# Nanobody edits against a Streptomyces isomerase

The target was 5-carboxymethyl-2-hydroxymuconate Delta-isomerase from Streptomyces.

Target sequence: MPHLVLEYSGNVRDSFDPTAVLAEVHTALTTAGGFRPQDFKSRAVRLDTYAVGDGSREQSFANLDVRTFAGKSPETKAALAEAALAVLTRAFAQTMSETSCDVSVQVTELDRASYARARSEHA

Starting nanobody, numbered sequentially along the chain: QVQLQESGGGLVQAGSSLRLACAATGSPFIFYALGWYRQAPGKQRGMVAIIDFIGKIKYADSVKGRFTISRDNAKNTVYLQMNSLKPEDTATYYCHAKRKVYRPGETKNPEYWGQGTQVTVSS

The two are predicted to dock like this:
């Protein structure tokens, strides 16, 4: 753990490698503290179906959900969110300049009692 | 809390160039809309140039083609290159920063001003 989910509307204008963006997010979160690079499991999803606001104008969005165990201080969670947001605002810079675009990050805390994991190793 | 410090003002002759700098402490500039404003004695403070956090730039009509705003997020600094200076450019120049990251429970879009640097252009 942690698990990262990057979701963005299909109308974004930027052309980027989603895997490279996720790797930059991993680095940013590791630097901000509390994570080891080997523990991340991340995905990026371009959304074909989405709705933004009341639909009166075209908008775009990107959202990153950082799923982690409960117990981090509010200050640490804020620092993690801002560190990831810096990566996303760079990755979606063209979309943000050309459209009405909302980019956000949230840290979602999990209760350890509701989490289980099985792991295999293969050399 | 952001603190802004301007530098680079002075007394110059018409036709000369100056470069203003504004350095910030307390928070990274990456999430700020940054700007330069000026106020001559007896006048209201007016916008000179704005660069938003994604790099979109706006200039006052009176300075277009002569002034260039830029930002260096790594140095937490915004610059105003002023070329072909005119006596009408004489004013106190103020750095302005407006944060574009929203957090629930914080003051929405806090703004910060520098103390100003004097630019005097003699004919």
């Amino acid at each position: 753990m942690p698990h990262l989910v990057l979701e963005y509307s299909g109308n974004v204008r930027d052309s980027f490698d989603p895997t490279a963006v996720l790797a930059e997010v991993h680095t940013a979160l590791t630097t901000a503290g509390g994570f080891r690079p080997q523990d991340f499991k991340s995905r990026a999803v371009r959304l074909d179906t989405y709705a933004v606001g009341d639909g009166s104008r075209e908008q775009s969005f990107a959202n990153l959900d950082v799923r982690t165990f409960a117990g981090k201080s509010p200050e640490t969670k804020a620092a993690l969110a801002e560190a990831a947001l810096a990566v996303l605002t760079r990755a979606f810079a063209q979309t943000m300049s050309e459209t009405s675009c909302d980019v956000s990050v949230q840290v979602t805390e999990l209760d350890r009692a509701s989490y289980a994991r099985a792991r295999s190793e293969h050399a | 809390q952001v603190q802004l410090q301007e530098s680079g003002g002075g007394l110059v002759q018409a036709g000369s160039s100056l470069r203003l700098a504004c350095a910030a402490t307390g928070s990274p500039f990456i999430f700020y809309a940054l700007g330069w404003y000026r106020q001559a004695p007896g006048k209201q403070r007016g916008m000179v140039a704005i660069i938003d956090f994604i790099g979109k730039i706006k200039y006052a009509d009176s300075v277009k083609g002569r002034f260039t705003i830029s930002r260096d997020n790594a140095k937490n600094t915004v610059y105003l290159q002023m070329n072909s200076l005119k006596p009408e450019d004489t004013a106190t120049y103020y750095c302005h920063a407006k944060r574009k990251v929203y957090r629930p429970g914080e003051t929405k879009n806090p703004e910060y001003w520098g103390q100003g640097t004097q630019v005097t252009v003699s004919s």

All structures and binding outcomes here came from computation, with nothing measured.

## Trial 1: Ile30→Ala + Phe31→Leu + Ile54→Val + Arg103→Asp

In the starting nanobody, the first parent, CDR1's Ile30 rested on target Ala86, and Phe31 on Glu82, Leu85 and Ala86. CDR2's Ile54 met target Met96 and Ser97, while CDR3's Arg103 grazed Ala78 and Glu82. The modelled interface deteriorated, and no reliable pose emerged. Smaller side chains may have thinned the packing, and aspartate may have repelled Glu82.

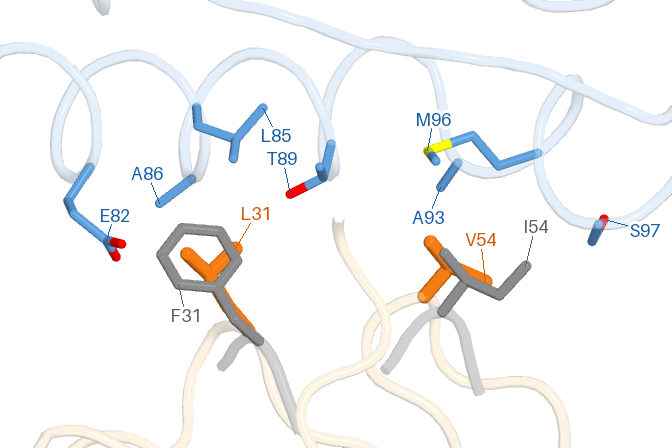
Phe31→Leu and Ile54→Val are shown near target Leu85, Ala86 and Met96, with old side chains gray, new ones orange and target residues blue. Here and below, any dashes link polar atoms that lie close in one sampled model; only those that persist from model to model count as bonds in the text.

## Trial 2: Phe53→Met + Arg99→Lys + Val101→Tyr + Arg103→Glu

The parent's Phe53 lay against target Thr89 and Met96, and its Val101 against Leu85. Its Arg99 formed a salt bridge with target Glu82, which Arg103 only brushed. These edits made the modelled interface worse, leaving the nanobody's placement uncertain. An acid near Glu82 was again a plausible liability, as was losing the ring at position 53.

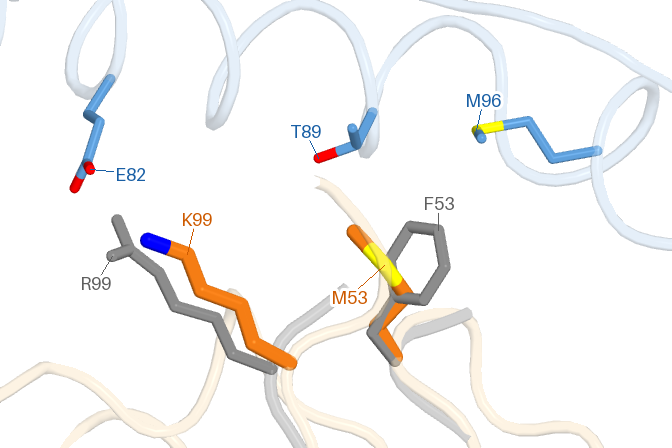
Phe53→Met and Arg99→Lys are overlaid on the parent's pose beside target Glu82, Thr89 and Met96.

## Trial 3: Phe31→Leu + Ile54→Val + Lys100→Glu

Binder Phe31 and Ile54 covered the patches around target Leu85 and Met96, respectively; Lys100 had no stable partner. The modelled interface deteriorated. Without a dependable pose, looser packing from trimming both hydrophobic residues was only a guess.

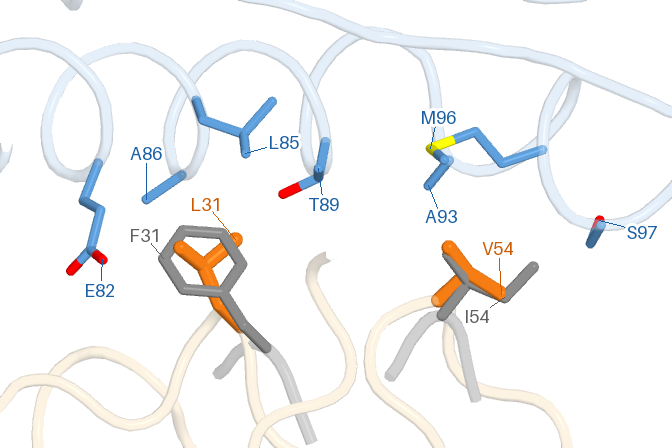
Phe31→Leu and Ile54→Val appear with target Glu82, Leu85, Met96 and Ser97.

## Trial 4: Lys56→Gln + Arg103→Leu

Binder Lys56 leaned on target Ser97 and hydrogen-bonded to its backbone, while Arg103 skimmed Ala78 and Glu82. The result was a poorer modelled interface with no settled geometry. Both edits removed long, positively charged side chains, perhaps costing polar contacts at either end of the site.

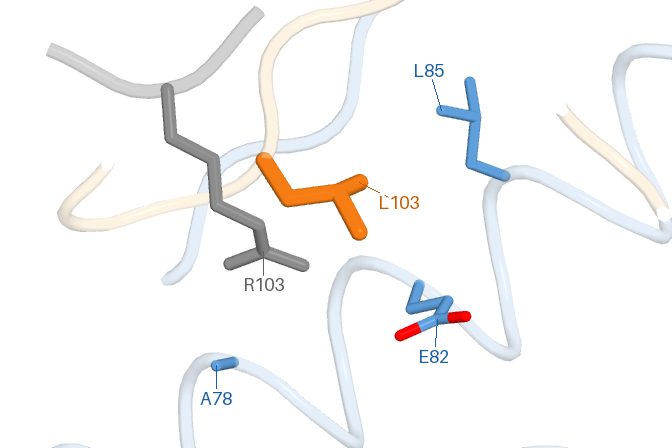
Arg103→Leu is shown beside target Ala78, Glu82 and Leu85.

## Trial 5: Phe31→Asn + Lys56→Asp + Arg103→Ser

The parent's Phe31 covered target Glu82, Leu85 and Ala86, its Lys56 bonded to Ser97, and its Arg103 made only glancing contact. The modelled interface worsened, and the variant could not be placed reliably. Asparagine probably suited the nonpolar patch poorly, and aspartate could not replace lysine as a hydrogen-bond donor.

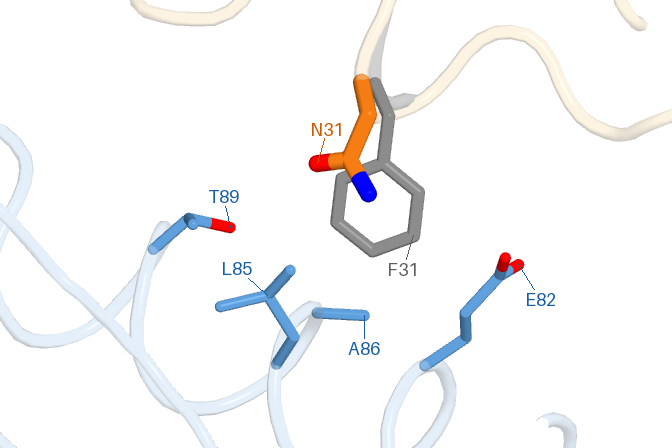
Phe31→Asn is overlaid on the parent's pose near target Leu85, Ala86 and Thr89.

## Trial 6: Ile30→Val + Phe31→Tyr

Binder Ile30 and Phe31 converged on target Ala86. Conservative as the edits were, the modelled interface deteriorated and yielded no trustworthy pose. Valine may have fallen short of the helix, or tyrosine's hydroxyl may have been costly to bury.

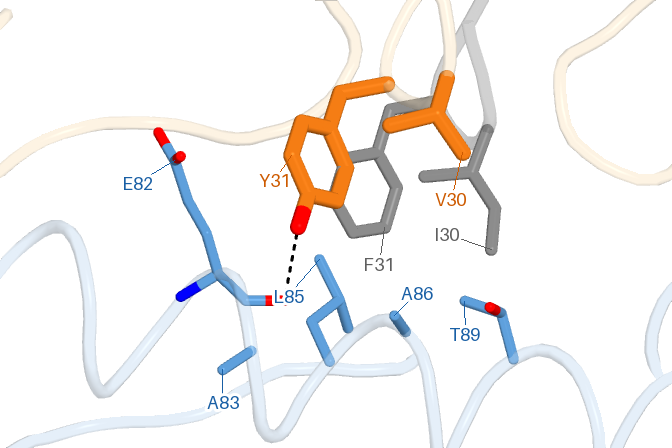
Ile30→Val and Phe31→Tyr appear with target Glu82, Leu85 and Ala86.

## Trial 7: Pro28→Tyr + Phe31→Leu + Ala33→Ser + Lys100→Glu

Of these binder residues, only Phe31 steadily touched the target, at Glu82, Leu85 and Ala86. The modelled interface improved, and this variant became the parent.

The new Tyr28 lay across target Glu82, Ala83 and Ala86, Leu31 met Leu85, Ala86 and Thr89, and unedited Ile30 now reached Arg90. Binder Ser33 and Glu100 made no lasting contact. Alanines leave a helix surface open enough for a ring to lie against it, so Tyr28 was a likely contributor, though it was not tested alone. Phe31→Leu and Lys100→Glu had both featured in trial 3, suggesting that the accompanying edits made the difference.

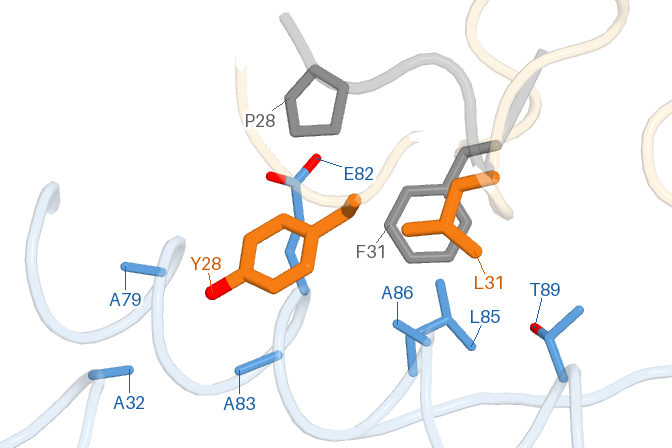
Pro28→Tyr and Phe31→Leu are shown against target Glu82, Ala83, Leu85, Ala86 and Thr89.

## Trial 8: Tyr28→Phe + Ile30→Glu + Leu31→Asn + Arg99→His

The parent's Tyr28, Ile30 and Leu31 surrounded target Ala86, and its Arg99 paired with Glu82. The modelled interface deteriorated sharply, with no credible pose. Polar side chains at positions 30 and 31 probably disrupted hydrophobic packing, and the shorter, mostly neutral histidine was unlikely to keep a salt bridge.

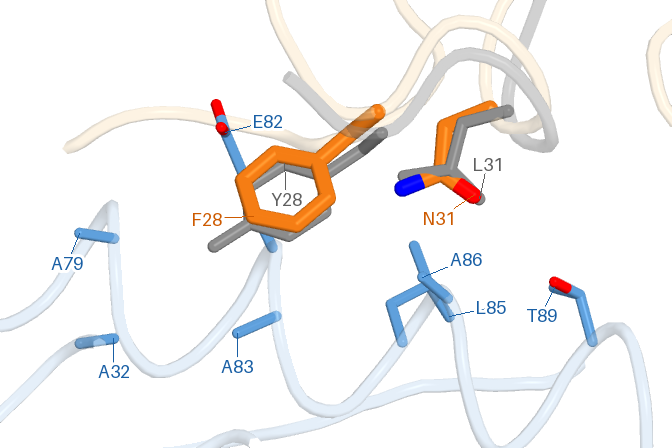
Tyr28→Phe and Leu31→Asn appear beside target Ala83, Leu85 and Ala86.

## Trial 9: Tyr28→Asp + Ile30→Thr + Leu31→Ile + Ile54→Phe

The same CDR1 residues lined the target helix from Glu82 to Arg90, while binder Ile54 touched Met96. A far worse modelled interface followed, its geometry unresolved. Replacing a ring with an acid beside Glu82 looked unfavorable, although any of the other edits could have contributed.

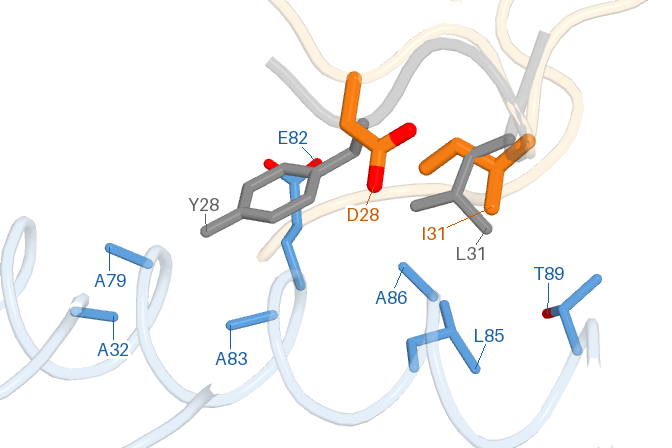
Tyr28→Asp and Leu31→Ile are overlaid on the parent's pose near target Glu82, Leu85 and Ala86.

## Trial 10: Ile54→Val + Glu106→Gln

Binder Ile54 rested on target Met96, and Glu106 had no persistent contact. This pair improved the modelled interface and was carried forward. Val54 touched both Met96 and Ser97, and binder Lys56 regained its packing against Ser97; Gln106 still lacked a partner. The smaller valine may have let CDR2 settle closer, but removing a negative charge could also have helped.

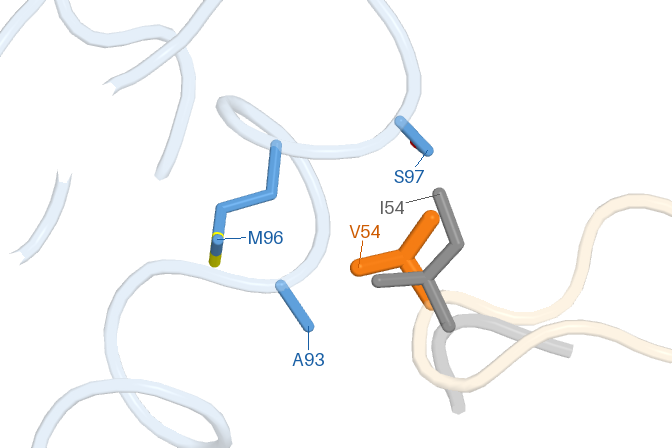
Ile54→Val is shown with target Ala93, Met96 and Ser97.

## Trial 11: Tyr28→Pro + Arg99→Ser

The parent's Tyr28 spanned target Glu82, Ala83 and Ala86, and its Arg99 held the salt bridge to Glu82. Here the modelled interface deteriorated. Neither replacement engaged the target steadily, and binder Leu31 lost contact with Thr89. Losing either the ring or the salt bridge could have been responsible.

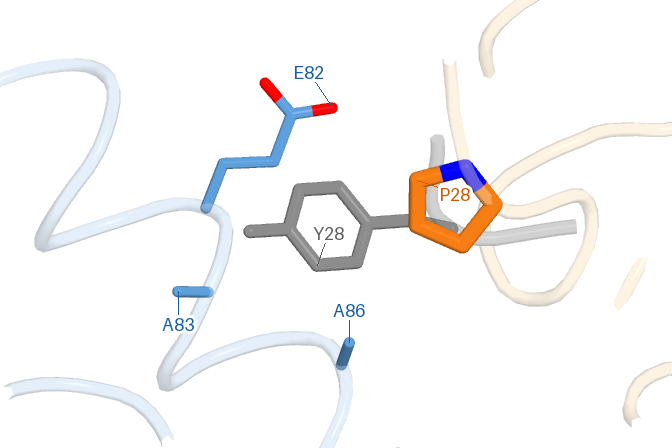
Tyr28→Pro appears against target Glu82, Ala83 and Ala86.

## Trial 12: Arg99→Ser + Tyr102→Glu + Thr107→Ser

Binder Arg99 paired with target Glu82, whereas Tyr102 and Thr107 had no steady partners. The modelled interface improved, making this the new parent.

The contact changes did not explain the gain: none of the new residues held the target, and binder Lys56 lost its packing on Ser97. In this design binder Arg103 formed a salt bridge with Glu82, perhaps making Arg99 dispensable. Because Arg99→Ser was tolerated here, losing Tyr28 became the likelier cause of trial 11's decline.

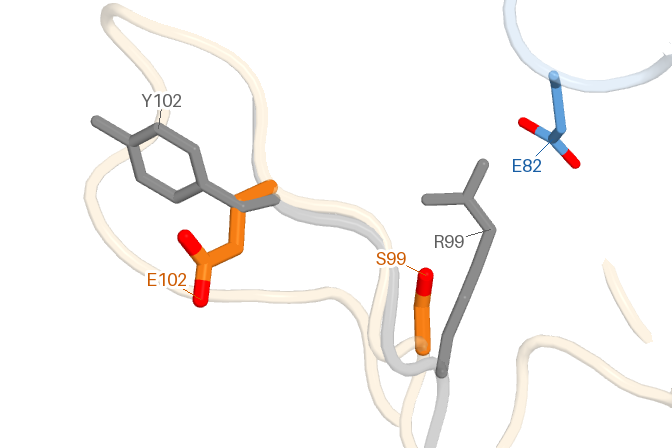
Arg99→Ser and Tyr102→Glu are shown with target Glu82.

## Trial 13: Tyr28→Leu + Leu31→Thr + Phe53→His

Binder Tyr28 and Leu31 together covered the target helix from Glu82 to Thr89, and Phe53 bridged Thr89 and Met96. The modelled interface became much worse, with no convincing placement. Leucine lacked tyrosine's flat face, and threonine and histidine were probably too small or polar for these patches.

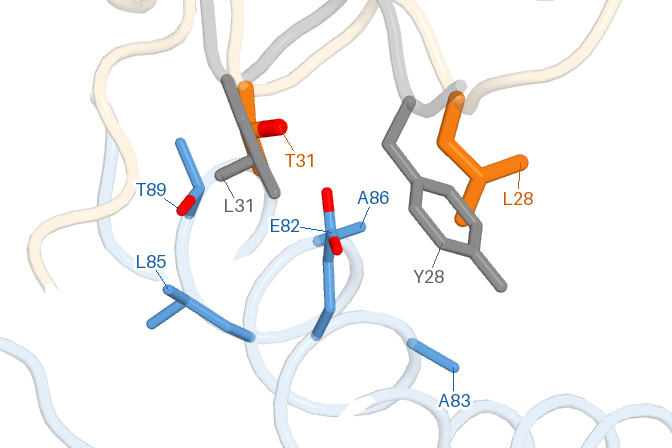
Tyr28→Leu and Leu31→Thr appear near target Glu82, Leu85, Ala86 and Thr89.

## Trial 14: Phe53→Tyr + Arg103→His

The parent's Phe53 sat on target Thr89 and Met96. Its Arg103 lay against target Ala78, hydrogen-bonded to that residue's backbone and formed the salt bridge with Glu82. The modelled interface deteriorated markedly.

Tyr53 kept the same partners. His103 touched and hydrogen-bonded to Glu82, but the salt bridge and Ala78 contacts were gone. That pointed to arginine's reach and charge, without excluding a penalty for tyrosine's hydroxyl.

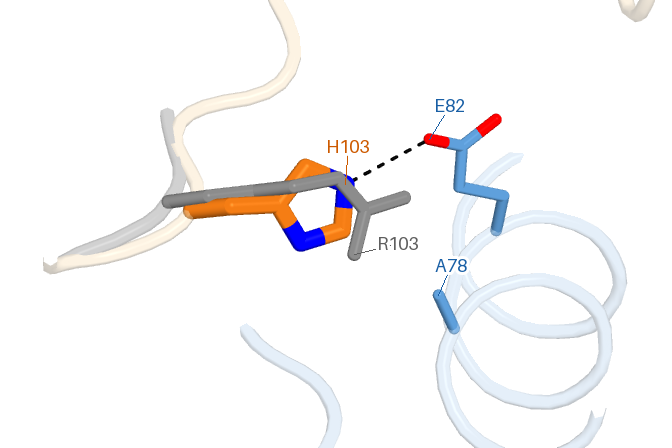
Arg103→His is shown beside target Ala78 and Glu82.

## Trial 15: Ser27→Gly + Tyr28→Trp + Ile30→Phe + Phe53→Tyr

Binder Ser27 hydrogen-bonded to target Glu82, with Tyr28 packed alongside. Binder Ile30 met Ala86, Thr89 and Arg90, and Phe53 met Thr89 and Met96. A steep deterioration of the modelled interface left the pose undetermined. Glycine removed the serine hydroxyl, and the bulkier rings may have crowded the helix.

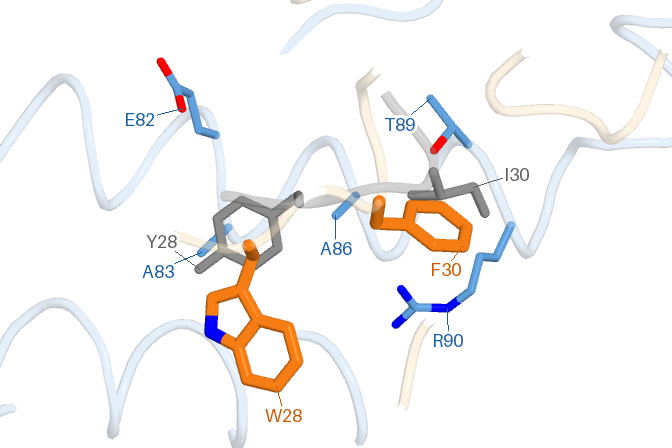
Tyr28→Trp and Ile30→Phe appear with target Glu82, Ala86 and Arg90.

## Trial 16: Ser27→Ala + Ile30→Leu + Arg103→Asn

The parent's Ser27 and Arg103 both engaged target Glu82, and its Ile30 nestled among Ala86, Thr89 and Arg90. The modelled interface deteriorated greatly, and no firm pose was found. Replacing both polar partners of Glu82 was a plausible cause, though leucine's different branching may also have mattered.

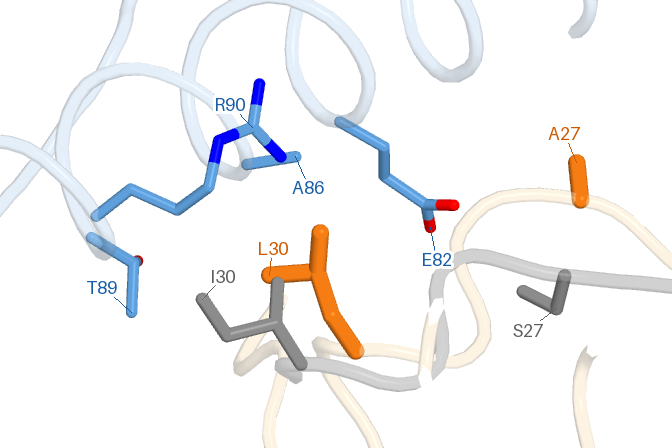
Ser27→Ala and Ile30→Leu are shown near target Glu82, Ala86, Thr89 and Arg90.

## What the predictions favored

The best design came from trial 12 and carried Pro28→Tyr + Phe31→Leu + Ala33→Ser + Ile54→Val + Arg99→Ser + Lys100→Glu + Tyr102→Glu + Glu106→Gln + Thr107→Ser. Its modelled interface improved greatly on the start and was predicted with moderate confidence.

Final sequence: QVQLQESGGGLVQAGSSLRLACAATGSYFILYSLGWYRQAPGKQRGMVAIIDFVGKIKYADSVKGRFTISRDNAKNTVYLQMNSLKPEDTATYYCHAKSEVERPGQSKNPEYWGQGTQVTVSS

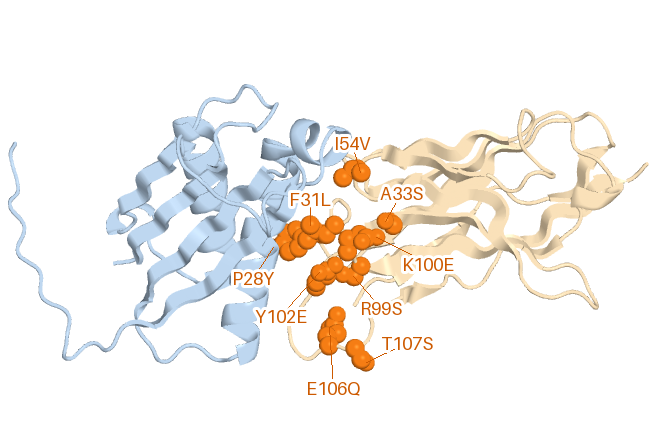
The final complex is shown with the target pale blue, the binder pale orange and side chains that differ from the start as orange spheres.

The predictions favored hydrophobic cover along the target's helical surface. In CDR1, that meant a tyrosine ring at 28 over target Glu82, Ala83 and Ala86, with medium aliphatic side chains, Ile30 and Leu31, around Ala86 and Thr89. CDR2 supplied a nonpolar ring, Phe53, and a compact Val54 against target Met96, while CDR3's Val101 met Leu85. Polar contacts centered on target Glu82, which took a hydrogen bond from binder Ser27 and a salt bridge from the long, positive Arg103.

The predictions disfavored combinations that replaced binder Tyr28 or Arg103, particularly with acids that would lie near Glu82, as well as those that made positions 30, 31 or 53 more polar or enlarged the side chains at 28 and 30. Every trial combined edits, so these preferences for individual positions remained inferences.